The binder covers a largely helical surface of a DUF357 domain-containing protein from a Candidatus Aenigmatarchaeota archaeon, where charged and polar side chains surround a patch of methionine, leucine and tyrosine. The binder is an antibody Fv. Its heavy and light chain residues carry the prefixes H: and L:, target residues have no prefix, and numbering runs sequentially along each chain.

Target sequence: MSTEEKLREEIKKWMKRLEEAVEKTRALNNKGGEFLANIKAYQSDSLHFYQKGDLIRSFEALIWAWAYLEIGKDIGILG

Starting design: VH: QVQLQESGPGLVEPSGTLSLTCAVSGGSISSRDYLTWVRQTPGTGLEWIGEIDSDGNTIYNPSLKSRVTISVDKSKNQFSLKLSSVIAADTAAYYCARHSSDNYLETYWGQGTLVTVSS VL: DIQMTQSPSSLSASVGDRVSITCRASQNIYDNLNWYQQKPGKAPKLLINALGFLGSGVPSRVSGSGSGTDFTLTISSLQSEDFATYYCQQSNEDSWTFGQGTKVEIK

Predicted starting complex, target first:
Amino acid sequence: MSTEEKLREEIKKWMKRLEEAVEKTRALNNKGGEFLANIKAYQSDSLHFYQKGDLIRSFEALIWAWAYLEIGKDIGILG
Amino acid sequence: QVQLQESGPGLVEPSGTLSLTCAVSGGSISSRDYLTWVRQTPGTGLEWIGEIDSDGNTIYNPSLKSRVTISVDKSKNQFSLKLSSVIAADTAAYYCARHSSDNYLETYWGQGTLVTVSS
Amino acid sequence: DIQMTQSPSSLSASVGDRVSITCRASQNIYDNLNWYQQKPGKAPKLLINALGFLGSGVPSRVSGSGSGTDFTLTISSLQSEDFATYYCQQSNEDSWTFGQGTKVEIK
């Protein structure tokens, strides 16, 4: 399996898991709201680059979205 | 909720310029949005015209590129389409669309506006 | 440019039927394909995006499959609100193209 094929599979897998996690997430304060808006923007960026074939930028956006989600939950501004 | 509405003349003379504006309400055009024009001609399906990002970078359908200009005005929360040197085949329903950073599982569309090219 | 060819151009079906619509790309587009539904007098509605995810409010009876050049939209149990025209749209490069559409009619 080529690196490109692996990357396509990883993006789809983790975008799906991210979509499910975001659906269950709510902002606990104003800063949480800013984090959630940024997460959604990174989801949109990931799709945008994916459909243009820019898998590196697509995966980068996906990682940022996940990082904001996990950090926001860890510091208690997302629930 | 975000809404899009096309406006402009419904009748354009041959060789003239088709000019449409899409007004966005219920939310601002953001730096991460992509704004799109699509048309649907009688007897044919959907045809992509082009897209513009909030910084003004454009990508156009190659078959229309020589005649099309898409622009964005963030201060008015609007984007526009101009198609020059129109012919009868440009008669279509014209739709604007927004691929927004706030919901990537959704594309927001205008209701469409019919533009007729006739003498 | 990449040409998208749908088949059939129309079909008749009854509520409860399983229907399938195919879309063929003139060259490899990997999995970069969107599906749209359009009812008369309405704007198109996103059904499935290029990641293979259902659009907002799209029921799970709608699914997509395929990669490369051959793609299929399937509705597993047709409902009355599913009678519409369906379009595929490739997004692989900077030049987007739509298929010619498939009209799904009540039998």

All structures and effects on binding described here are computed by a prediction model, and none has been measured.

In the starting design, H:R32 forms a salt bridge with D45, H:Y34 meets H48, and the backbone of H:S101 hydrogen bonds to that of A41. H:Y104, L:N49, L:L51 and L:F53 cover the area around M15 and L47. L:D31 pairs with R8 and K12, while H:E51 and L:D94 both pair with K52. Each variant is built on and compared with the baseline, the best design up to that point.

H:H99E, in CDR-H3, comes out ahead in the prediction. The histidine has no steady contact with the target, whereas the glutamate hydrogen bonds to H48 and Q51. L:N34 and L:S91 also gain hydrogen bonds to Q51, although H:Y34 loses its bond to H48. A carboxylate can accept hydrogen bonds from both target side chains, which probably makes this position useful. The substitution joins the baseline.

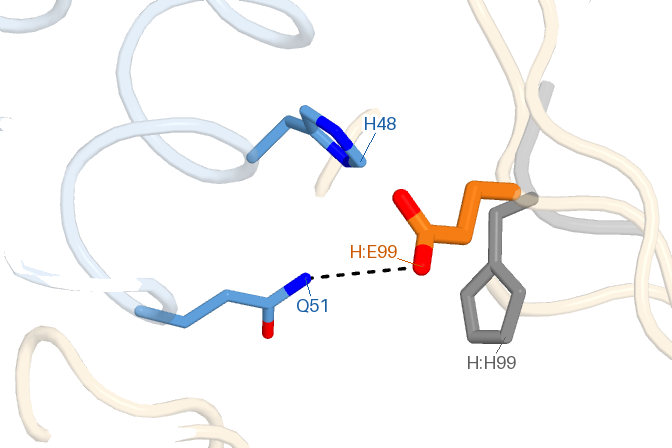
H:H99E beside H48 and Q51, with the old side chain in gray, the new one in orange and target residues in blue. Each close-up shows one of several predicted models, with close polar atoms joined by dashes; some don't hold up in repeat predictions, and the text doesn't count them.

With L:D31E, in CDR-L1, predicted affinity is much lower. The aspartate forms salt bridges with R8 and K12, and both rests against and hydrogen bonds to Y50. Glutamate keeps the K12 bridge and the Y50 bond but lets go of R8, as does neighboring L:N32. Since the charge is unchanged, the extra methylene may disturb how the loop sits. The aspartate stays.

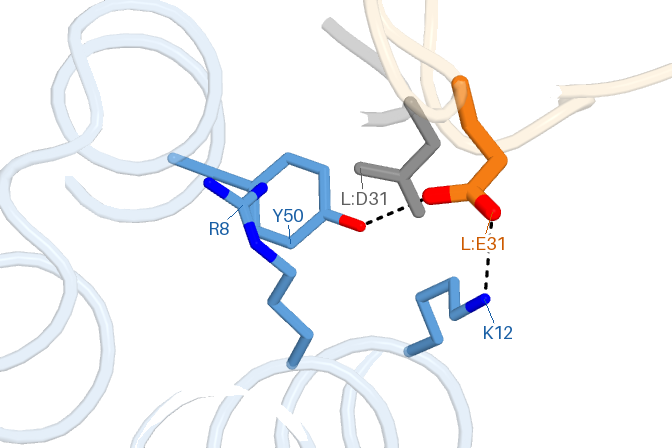
L:D31E with R8, K12 and Y50.

H:E51G, in CDR-H2, is predicted to be severely damaging. Glycine cannot replace the salt bridge to K52, and the losses spread: H:E99 releases H48, and H:R32 releases N38 and Y42. The charge pair seems to help hold the heavy chain in position, though glycine may also loosen the local structure. The baseline is unchanged.

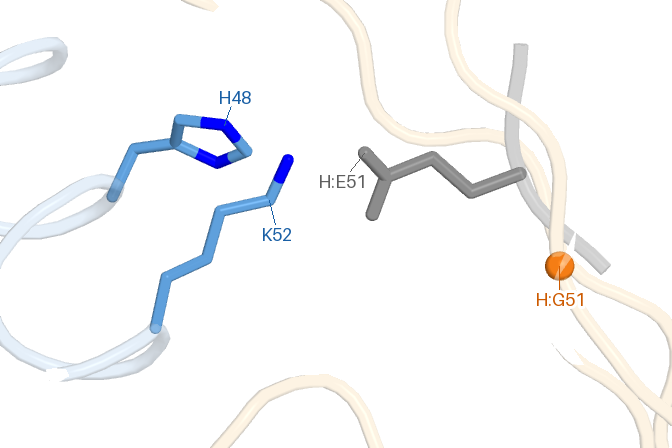
H:E51G with H48 and K52.

The modelled interaction gets stronger with L:N32I, in CDR-L1. Isoleucine lies against Q51 as the asparagine does, but gives up a hydrogen bond to R8, and L:D31 loses its R8 salt bridge too. A branched nonpolar side chain may fit better against Q51, though no new contact accounts for the gain. The result also suggests that losing R8 is not enough to explain the outcome of L:D31E. The isoleucine is carried forward.

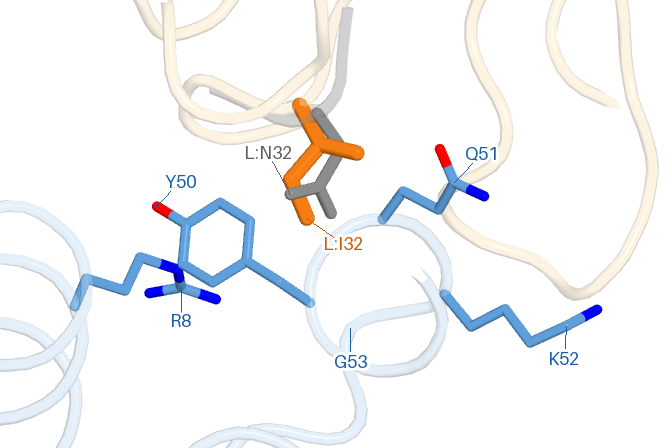
L:N32I with R8, Y50, Q51, K52 and G53.

The variant carrying H:L105F, in CDR-H3, is expected to be a much weaker binder. The leucine only grazes E19, while phenylalanine presses against it, and H:R32 gains a hydrogen bond to Y42. These contacts do not explain the drop. The larger ring may crowd the loop or shield the carboxylate from water without offering it a partner. Leucine is retained.

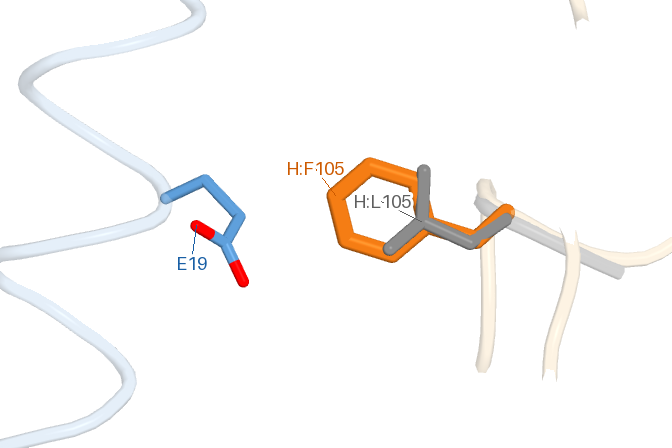
H:L105F beside E19.

H:Y104H, also in CDR-H3, comes out behind in the prediction. Tyrosine spans M15, Q43, S44 and L47, whereas histidine reaches only Q43 and S44. The smaller, more polar ring thus loses the hydrophobic partners, suggesting that this position needs enough nonpolar surface to cover the methionine and leucine. The substitution is set aside.

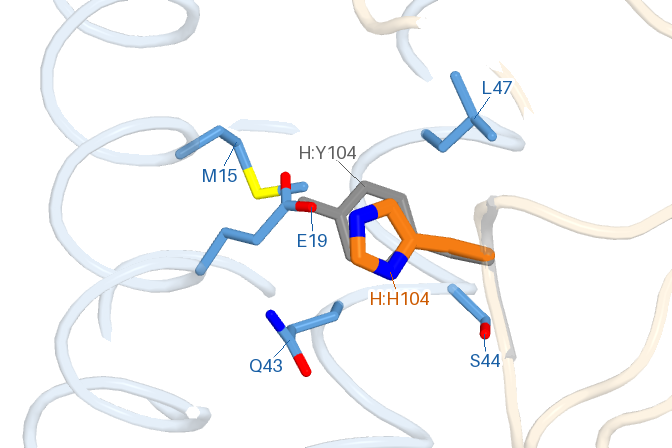
H:Y104H with M15, E19, Q43, S44 and L47.

Predicted affinity falls sharply with L:N49G, in the framework just before CDR-L2. The asparagine rests against L47, and glycine has no side chain to fill that space. The hydrogen bonds from H:E99 to Q51 and from H:S101 to A41 disappear as well, so this framework residue may support the seating of CDR-H3 in addition to touching the target. The asparagine remains.

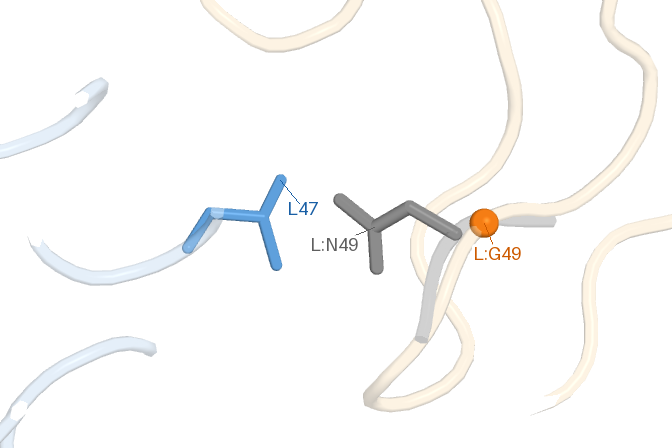
L:N49G beside L47.

L:L51V, in CDR-L2, makes the modelled interaction much weaker. Leucine nestles among K12, M15, L47 and Y50. The shorter valine keeps L47 and Y50 but no longer reaches K12 or M15, and H:E99 loses its bond to Q51. Nonpolar character alone appears insufficient without the length to fill the site. The baseline keeps its leucine.

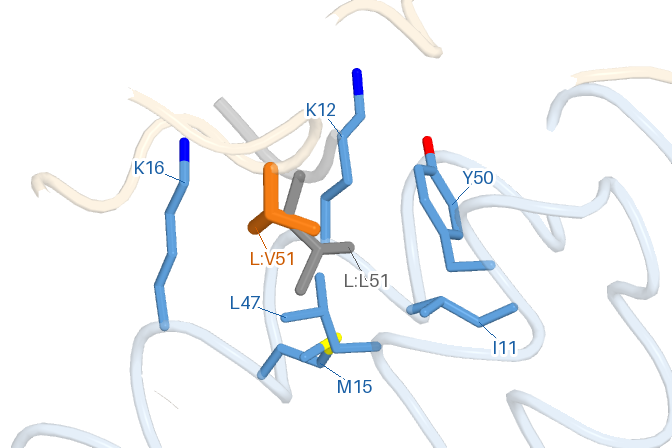
L:L51V with I11, K12, M15, K16, L47 and Y50.

L:D94Y, in CDR-L3, is predicted to be tolerated, with little change either way. The salt bridge to K52 gives way to a tyrosine that lies along the lysine and hydrogen bonds to D54, while H:Y34 gains a bond to D45. The new contacts may offset the old one, or the bridge may matter little while H:E51 also serves K52. With no clear gain, the variant is not adopted.

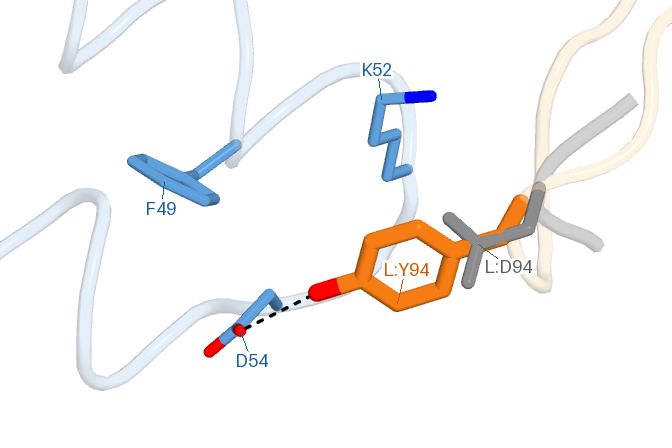
L:D94Y with F49, K52 and D54.

L:L51N comes out far behind in the prediction. Asparagine holds none of the leucine's contacts with K12, M15, L47 and Y50, and the bond from H:E99 to Q51 again disappears. An amide is a poor match for this greasy site. Taken with the valine result, this suggests that the position needs both reach and hydrophobicity, and leucine again stays.

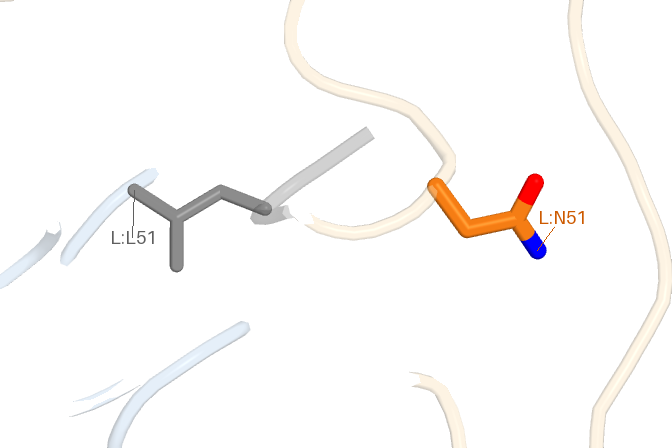
L:L51N, with the old binder laid onto the new pose and no target residue close enough to be drawn.

For L:F53S, in CDR-L2, predicted affinity is far lower. Phenylalanine covers M15 and K16, whose long side chain offers nonpolar surface beneath its charged tip. Serine exchanges that coverage for a hydrogen bond to E19. Such a bond competes with water and probably cannot repay the lost burial. The substitution is dropped.

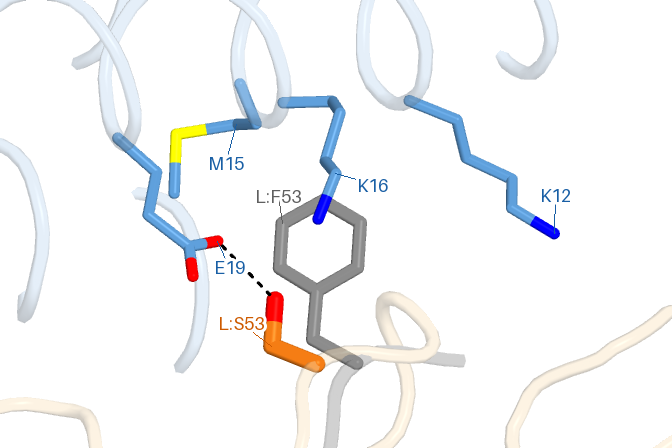
L:F53S with K12, M15, K16 and E19.

L:F53L is expected to give a weaker binder, though the loss is smaller than with serine. Leucine keeps K16 but misses M15. H:Y104 and H:L105 settle against E19, while H:E99 loses its bonds to H48 and Q51, and H:S100 its backbone bond to S44. The order of phenylalanine, leucine and serine fits a preference for a broad nonpolar surface, so the ring stays.

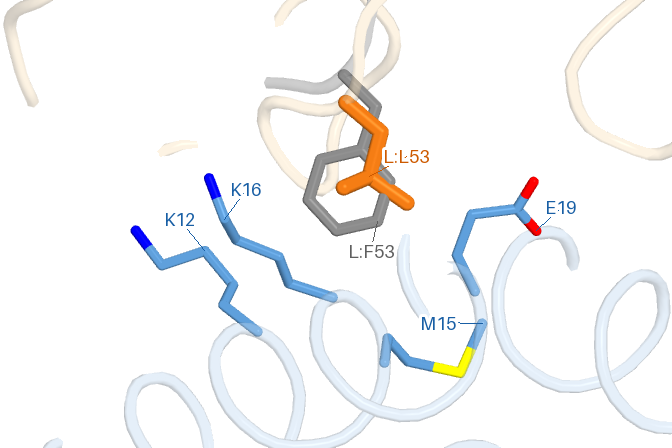
L:F53L with K12, M15, K16 and E19.

L:D31V is predicted to be highly damaging. In the current baseline the aspartate forms a salt bridge with K12 and a hydrogen bond with Y50. Valine can make neither and simply leans on Y50. With glutamate also disfavored, the position seems to need both the negative charge and the short reach of aspartate, which is kept.

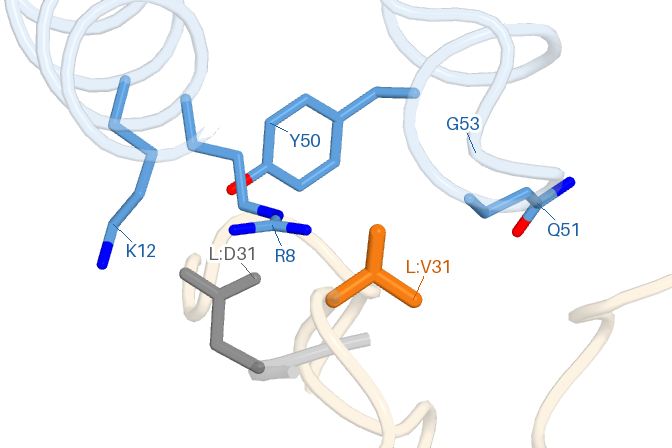
L:D31V with R8, K12, Y50, Q51 and G53.

With H:Y104F, predicted affinity is higher. Phenylalanine preserves the tyrosine's contacts with M15, Q43, S44 and L47 and adds E19, which L:F53 now touches too. The tyrosine hydroxyl has no hydrogen bond to the target, so removing it plausibly lets the ring settle closer at little cost. This agrees with the histidine result in favoring a large nonpolar ring, and the substitution enters the baseline.

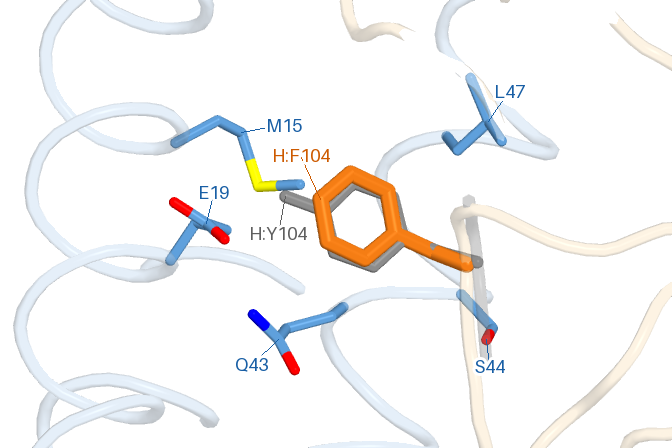
H:Y104F with M15, E19, Q43, S44 and L47.

L:E93P and L:W96T, made together in CDR-L3, are predicted to be advantageous. Both positions only brush K52 before and after, and the threonine gives up the tryptophan's faint contact with Q51. Nearby, L:I32 gains contact with Y50 and L:N34 hydrogen bonds to Q51, while L:D94 loses its salt bridge to K52 and L:S91 its bond to the Q51 backbone. Proline may stiffen the loop and threonine may free space, but the direct contacts explain little, and neither substitution can be credited alone. Both are kept.

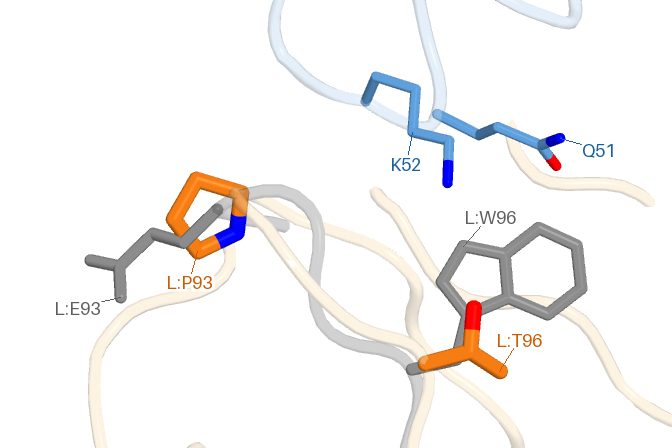
L:E93P and L:W96T with Q51 and K52.

The best design overall carries H:H99E, H:Y104F, L:N32I, L:E93P and L:W96T. It comes out far ahead of the starting design in the prediction, and its interface is modelled with confidence.

Final design: VH: QVQLQESGPGLVEPSGTLSLTCAVSGGSISSRDYLTWVRQTPGTGLEWIGEIDSDGNTIYNPSLKSRVTISVDKSKNQFSLKLSSVIAADTAAYYCARESSDNFLETYWGQGTLVTVSS VL: DIQMTQSPSSLSASVGDRVSITCRASQNIYDILNWYQQKPGKAPKLLINALGFLGSGVPSRVSGSGSGTDFTLTISSLQSEDFATYYCQQSNPDSTTFGQGTKVEIK

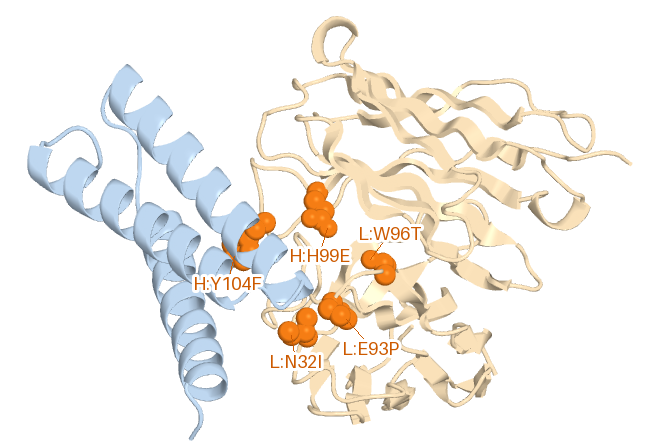
The whole final complex, with the target in pale blue, the binder in pale orange and side chains that differ from the start as orange spheres.

On this target, the predictions favor thorough nonpolar coverage of M15, L47 and Y50, with phenylalanine at H:104 and L:53, leucine at L:51, and the side chain of L:N49 kept against L47. Around that patch they favor well-placed acids: glutamate at H:99 for H48 and Q51, glutamate at H:51 for K52, and aspartate at L:31 for K12 and Y50. Isoleucine suits L:32 beside Y50 and Q51, and proline at L:93 with threonine at L:96 is favored as a pair. The contacts of H:R32 with D45 and H:S101 with A41 are present in the final model, but these positions are untested. Polar contacts to R8 and the L:D94 salt bridge appear dispensable. The changes predicted to weaken binding, and so best avoided, are shortening the side chains over the hydrophobic patch or making them more polar, removing the acid at H:51 or L:31, lengthening the one at L:31, and placing phenylalanine at H:105.